Biochemist: The target is the transcriptional regulator SlyA from Roseburia: MMYSEYEIFGTNQQMRKVIEQACERLMETYGLRHVELDILYLISHEKQKDTAKDLIEIQHLSKAHISKSVDNLKQHGYIELVADEADHRKIHIRMTGKAKPVLEEFERIRADILERLFAGVTEEERSCLKRVMGKIMKNIQAEQEDGT

The starting minibinder is: EEEEKKEFHELMDKAKEKLQELEEEASDEEEKKEVRKLAFFLSLLSVIFSFAYDDPKAFAFFLYFVRFPR

This is the structural model for those sequences.
């Protein structure tokens, strides 16, 4: 079925609403804002990108916005700042144990959202989807190399 | 596979940058509407990839695009 412009717009708003409601409950419980939750999630999945410079580059946010978010996370006890032993000007962001329940609940929210969106999709269909996406990604890579 | 994830992440990083550019340049409601459609399709791509590859980083892109602009 071809989605009309109105249907596409309404579907996006519904998805946004579901996501916002799930995340809002988590953020309210732990005193976090969207950017702060995103920072914690990113740090938990990126072992080599844990400085403020790394976050600015990845999130495409201003230095002031990142600095405020890091300060709020530190104030709530979710992170600590640790100077690099070789270069004391380099500051690493390190999660505390207090962040663990936040990330565990976020993973449950992720699982719930995926289960809702992909309800009825079988493992065979998932495998097929992965194969199709893999072929598309290879074709895109081939086009990029031809351009050079 | 890990190479496919890396390529997808790089593509989505570029898409994120371009989307922000288009948002800043949009001057009327029709242009803003096109930017929102693009964000929606990028969110769909990201969540589908996250599901197919069991990829938490692709899920992070999904969250960014589904909330765009914010």

Structural biologist: All structures and binding outcomes here are computed, not measured.

Biochemist: Binder F49 touches target M133, and binder A52 meets target R126, L129 and K130. Do F49M and A52F weaken binding?

Structural biologist: Yes, predicted binding is far weaker. M49 loses M133, while F52 keeps its neighbours but loses a backbone hydrogen bond to R126. Lost packing or crowding could be responsible.

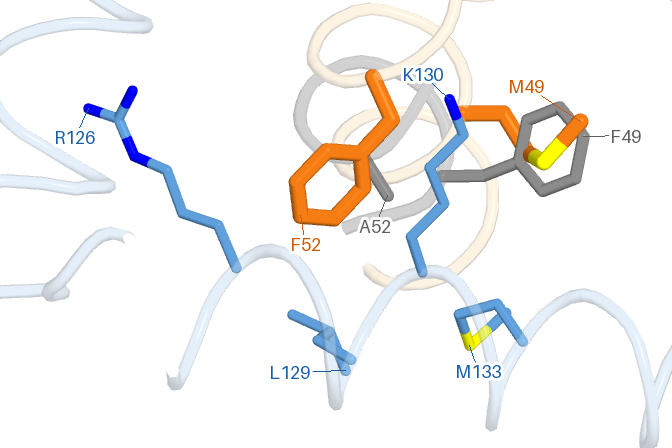
A52F and F49M by target R126, L129, K130 and M133, with old side chains gray, new ones orange and target residues blue. Each close-up shows one of several predicted models, with close polar atoms joined by dashes; some don't hold up in repeat predictions, and the text doesn't count them.

Biochemist: How would I48A, F51Y and A52V fare? The original residues cover target F118, V121, R126, L129 and K130.

Structural biologist: Likely on par with the reference, still the starting design. A48 shifts to target M133, Y51 reaches target L114, and V52 stays against L129 and K130. This largely hydrophobic patch seems to allow some repacking.

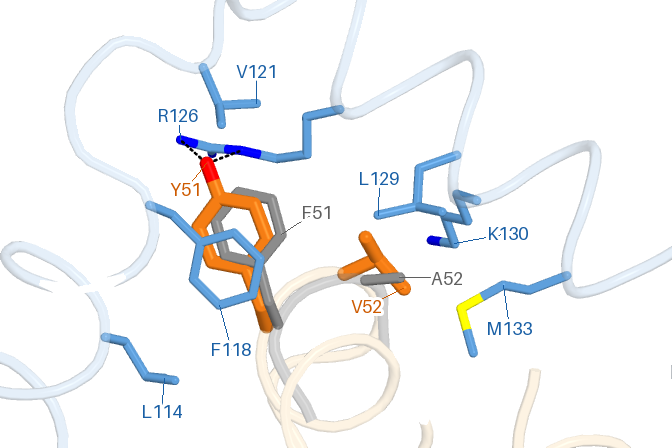
F51Y and A52V near target L114, F118, R126 and L129.

Biochemist: Binder E4 grazes target M137, while I48 and F51 share target F118. How does the E4N, I48V, F51I mutant compare?

Structural biologist: It is predicted to fare worse. N4 rests on M137, and V48 and I51 keep F118, but I51 loses target V121 and a backbone hydrogen bond to target R126. Smaller side chains may fill this patch less well.

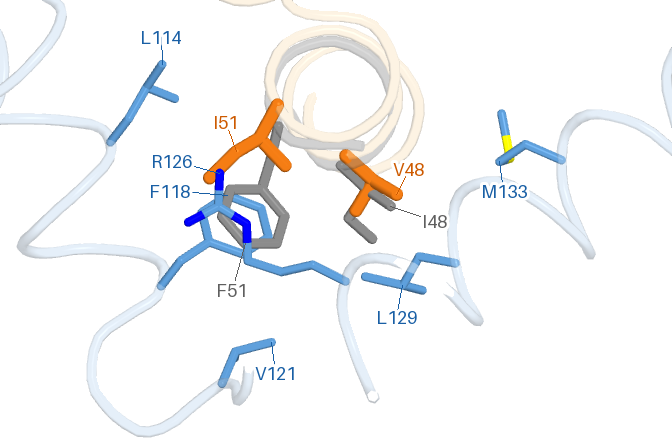
F51I and I48V near target F118, V121, R126 and L129.

Biochemist: Binder D54 pairs with target R110, F59 lies against target R110, I113 and L114, and F68 brushes target R16. Do D54Y, F59D and F68R retain binding?

Structural biologist: They fall far short in the prediction. Y54 moves to target R126, R68 reaches target Q59 and H60, and D59 forms a salt bridge with R110. That probably cannot replace the lost hydrophobic packing on I113 and L114.

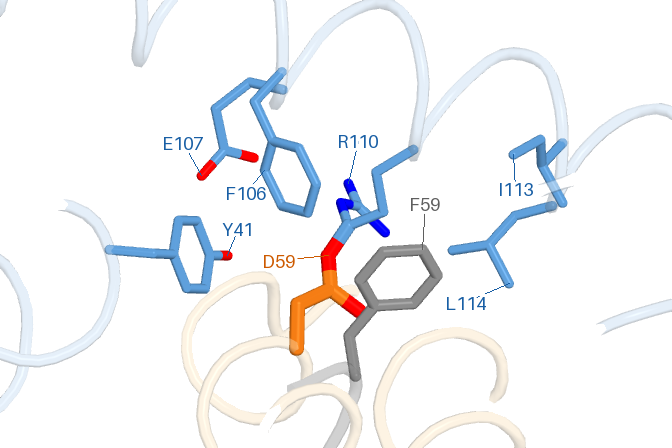
F59D near target R110, I113 and L114.

Biochemist: Binder F40 sits on target I8 and N12, with F68 just reaching target R16. Do F40L and F68W make a weaker binder?

Structural biologist: Not weaker, just equivalent as modelled. L40 keeps both partners, and W68's backbone hydrogen-bonds to R16. Leucine apparently supplies enough nonpolar surface.

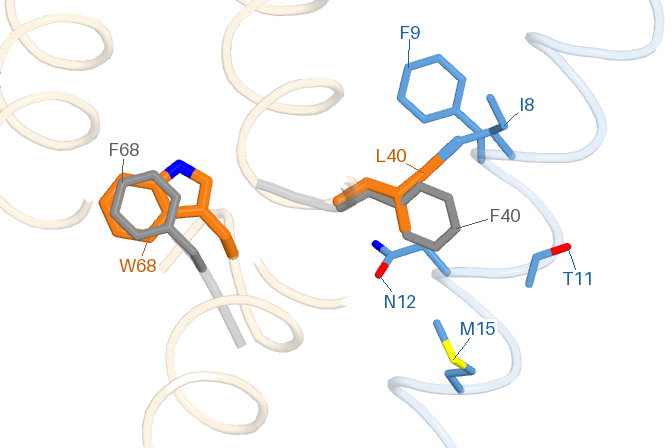
F40L and F68W, with target I8, N12 and M15.

Biochemist: Binder D28 has no lasting target contact, while F51 meets target F118, V121 and R126. How would D28S with F51Y fare?

Structural biologist: Likely level with the reference. S28 stays uninvolved and Y51 keeps all those partners, presumably because the aromatic ring survives.

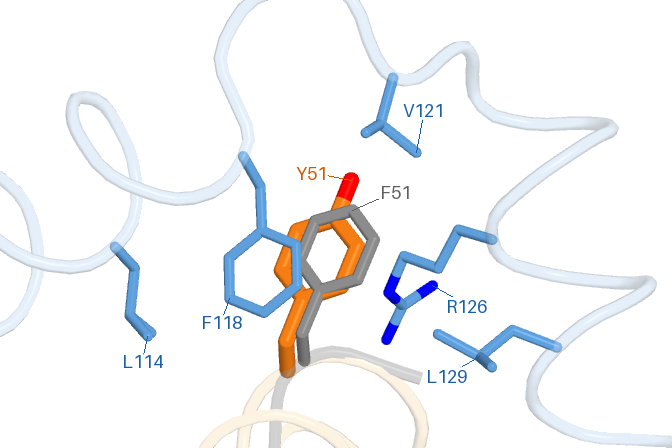
F51Y near target F118, V121 and R126.

Biochemist: How about S43F, Y53V and P56A? Binder S43 lacks a steady partner, Y53 hydrogen-bonds to the target backbone at K130 and G134, and P56 touches target H45.

Structural biologist: That is predicted to fare far worse. F43 gains target M15 and A56 keeps H45, but V53 hardly reaches the target. Losing tyrosine's packing may matter, since its hydrogen bonds also vanish in the tolerated I48A mutant.

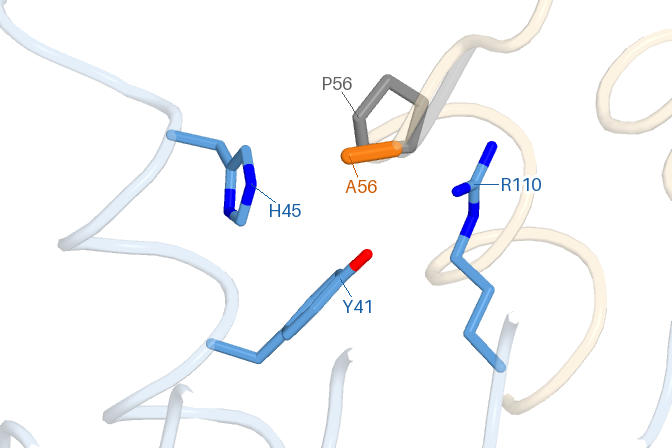
P56A near target Y41, H45 and R110.

Biochemist: Binder K14 skims target Q144, A52 nestles against target L129 and K130, and K57 pairs with target E46. Do K14Y, A52R and K57N retain binding?

Structural biologist: Predicted binding falls far short. The binder cannot be placed reliably, so contacts offer no explanation. Arginine crowding the alanine site is only a guess.

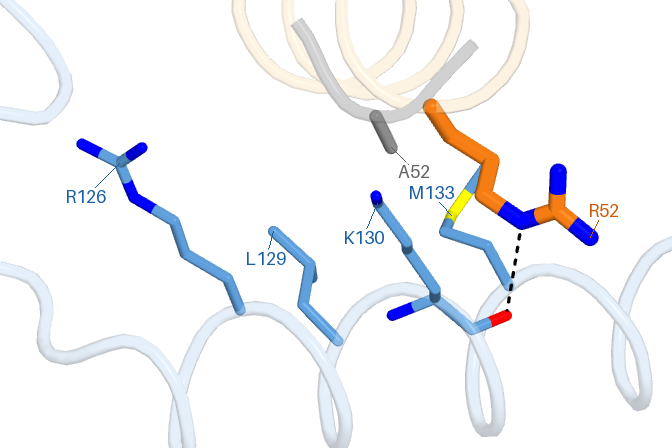
A52R with target R126, L129, K130 and M133.

Biochemist: Binder E4 lightly touches target G134, M137 and K138, as L45 does target M133. Do E4K and L45N weaken binding?

Structural biologist: Yes, it is predicted to be weaker. Both new residues stay marginal, so contacts explain little. Lysine may be unwelcome near positive K138, and asparagine may destabilize the binder's second helix.

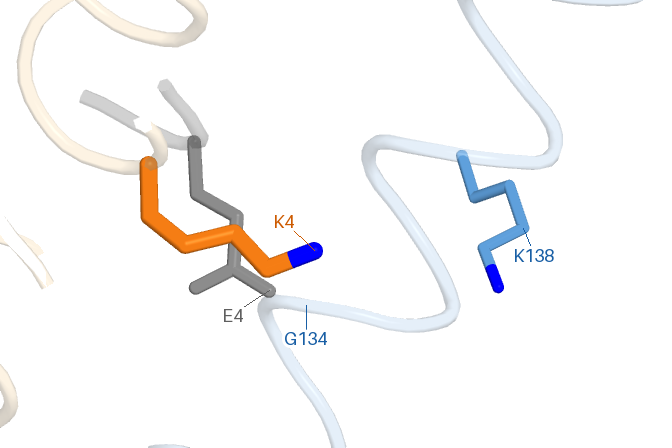
E4K near target G134 and K138.

Biochemist: Binder E7 hydrogen-bonds to target Q141, while K16 bonds to the backbone of target I58 and touches target H60. How would E7T with K16T fare?

Structural biologist: Likely better, and this becomes the reference. Those hydrogen bonds go, but T7 settles on target M137 and I140, T16 keeps H60, and binder E4 now packs against target G134, M137 and K138. Shorter side chains may let the first helix sit closer.

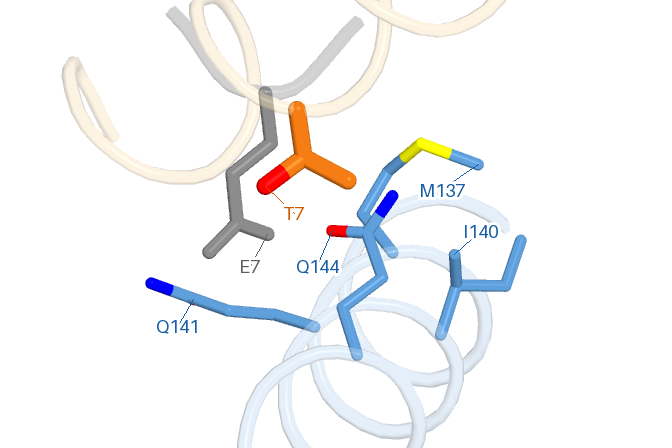
E7T near target M137, I140 and Q141.

Biochemist: Now binder I48 contacts target F118, L129 and M133, and S50 grazes target R110. Do I48Q and S50F retain the new reference's binding?

Structural biologist: They are predicted to retain it. Q48 loses L129, F50 leans on target R110 and L114, and binder D54 loses its salt bridge. Gains and losses may cancel, and neither mutation is kept.

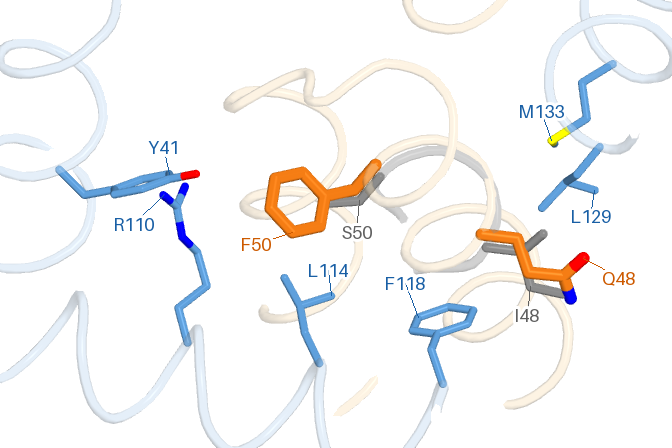
I48Q and S50F near target R110, L114, F118 and M133.

Biochemist: Binder T7 touches target M137 and I140, and F68's backbone now bonds to target R16. Is the T7I, F68D mutant weaker?

Structural biologist: Yes, weaker as computed. I7 trades I140 for target Q141, D68 only brushes R16, and binder R67 loses hydrogen bonds to target R16 and H34. Either site could account for it.

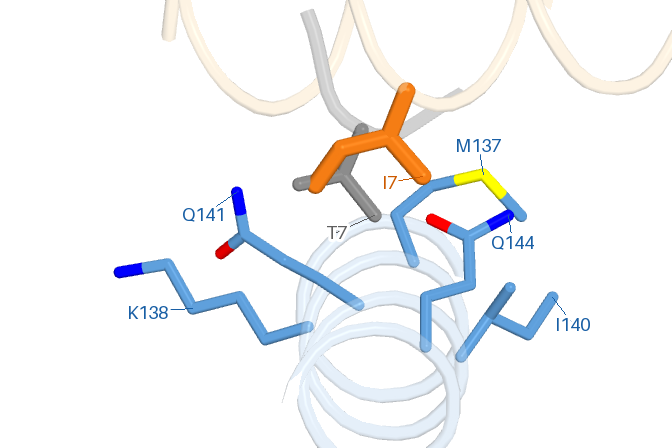
T7I near target M137, I140 and Q141.

Biochemist: Binder F62 and V66 share target M15 and I19, and F68 bonds to target R16. How would F62Q, V66N and F68R fare?

Structural biologist: Likely worse than the reference. Q62 keeps only I19 and N66 only R16, while R68 pairs with target E20. Polar amides probably suit this hydrophobic surface poorly, despite the new salt bridge.

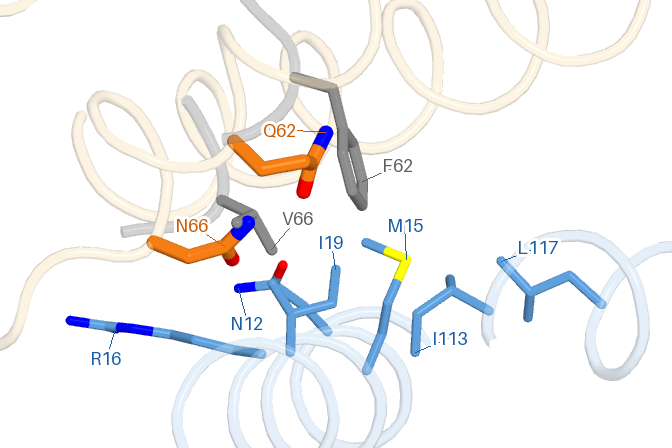
V66N and F62Q near target M15, R16, I19 and I113.

Biochemist: Binder P56 meets target Y41 and H45, and F68 has that bond to target R16. How do P56Y and F68D compare?

Structural biologist: About equally in the prediction, so the reference stands. Y56 adds target L42 and E46, while D68 loses the bond. The extra packing may offset a looser tail.

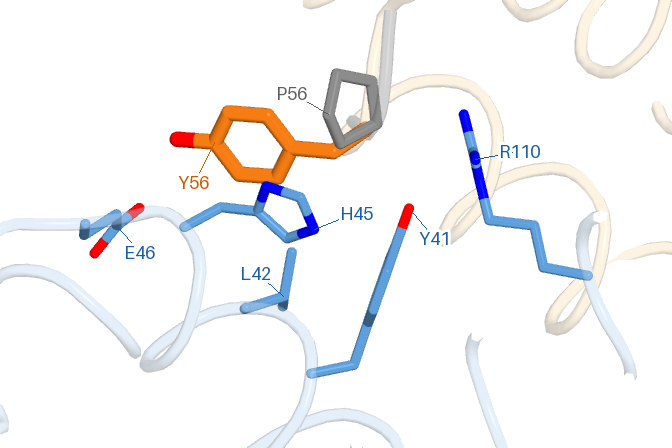
P56Y near target Y41, L42, H45 and E46.

Biochemist: Binder F51 covers target F118, V121 and R126, and F62 spans target M15, I19 and I113. Do F51L and F62S retain binding?

Structural biologist: They are expected to fall far short. L51 loses only V121, but S62 has no lasting target contact. I suspect the missing ring at 62, though neither mutation is tested alone.

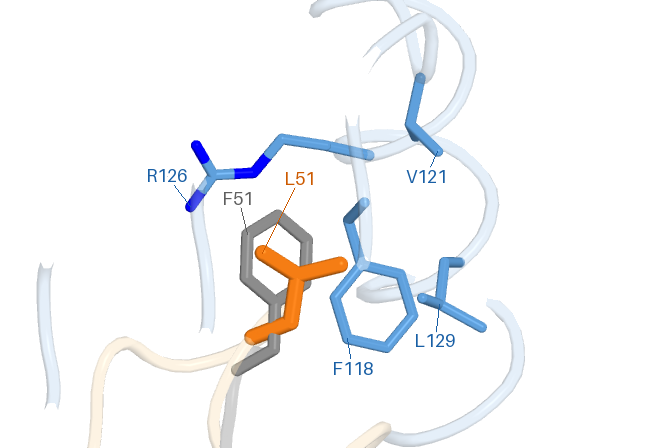
F51L near target F118, V121 and R126.

Biochemist: Binder F41 and R70 lack steady partners, and K57 now lies near target K49. Do F41Y, K57I and R70Q weaken binding?

Structural biologist: Predicted binding is stronger, in fact, and all three carry forward. I57 rests against target H45 and E46, Y41 and Q70 only skim the target, and binder Q20 and F61 gain target Q59 and H60, respectively. Replacing charge repulsion with packing plausibly helps, though the credit cannot be separated.

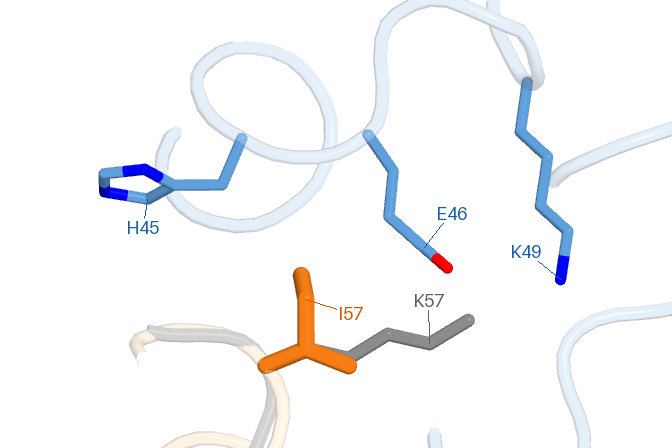
K57I near target H45, E46 and K49.

Biochemist: Binder T16 now touches target Q59, which E17 grazes. How would T16K with E17A fare?

Structural biologist: Likely worse. K16 regains its bond to target I58's backbone and A17 brushes target H60, but binder F61 and Y64 both lose H60. The long lysine may compete with them for this loop.

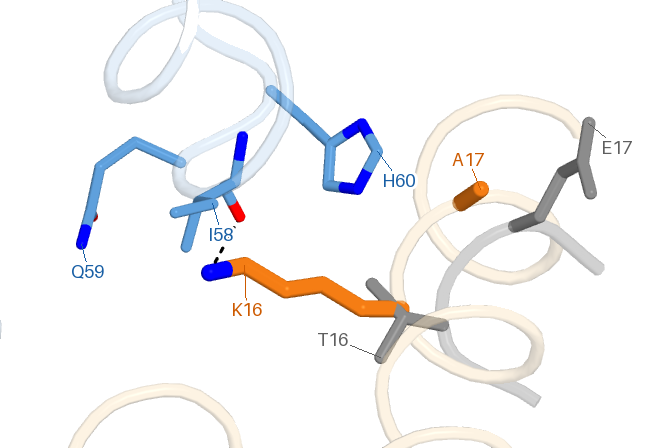
T16K and E17A near target I58, Q59 and H60.

Biochemist: Which design is best overall?

Structural biologist: The predictions favor the one carrying E7T, K16T, F41Y, K57I and R70Q, whose interface is confidently modelled: EEEEKKTFHELMDKATEKLQELEEEASDEEEKKEVRKLAFYLSLLSVIFSFAYDDPIAFAFFLYFVRFPQ

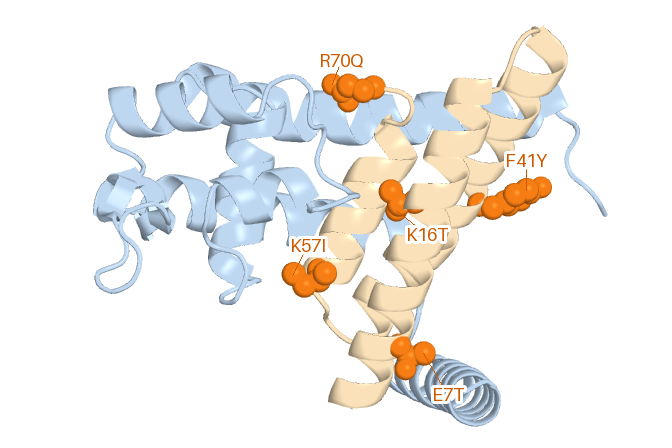
The final complex, with the target pale blue, the binder pale orange and side chains changed from the start as orange spheres.

Biochemist: What does this target want from a binder?

Structural biologist: The predictions favor broad hydrophobic coverage. That means binder F59 against target I113 and L114, binder F62 and V66 over target M15 and I19, and phenylalanine or tyrosine at 51 beside target F118. They also favor keeping binder F49, a small residue at 52 and Y53 along the target helix from R126 to M137. Binder D54 and R67 add salt bridges to target R110 and D38, while binder positions 40 and 48 tolerate some variety.

At the edges, they favor threonines at binder 7 and 16 and a nonpolar residue at 57. Since the mutations come in groups, each preference is an inference. The things to avoid appear to be polar replacements at 59, 62 and 66, bulk at 52, and lysines beside target K49 or K138.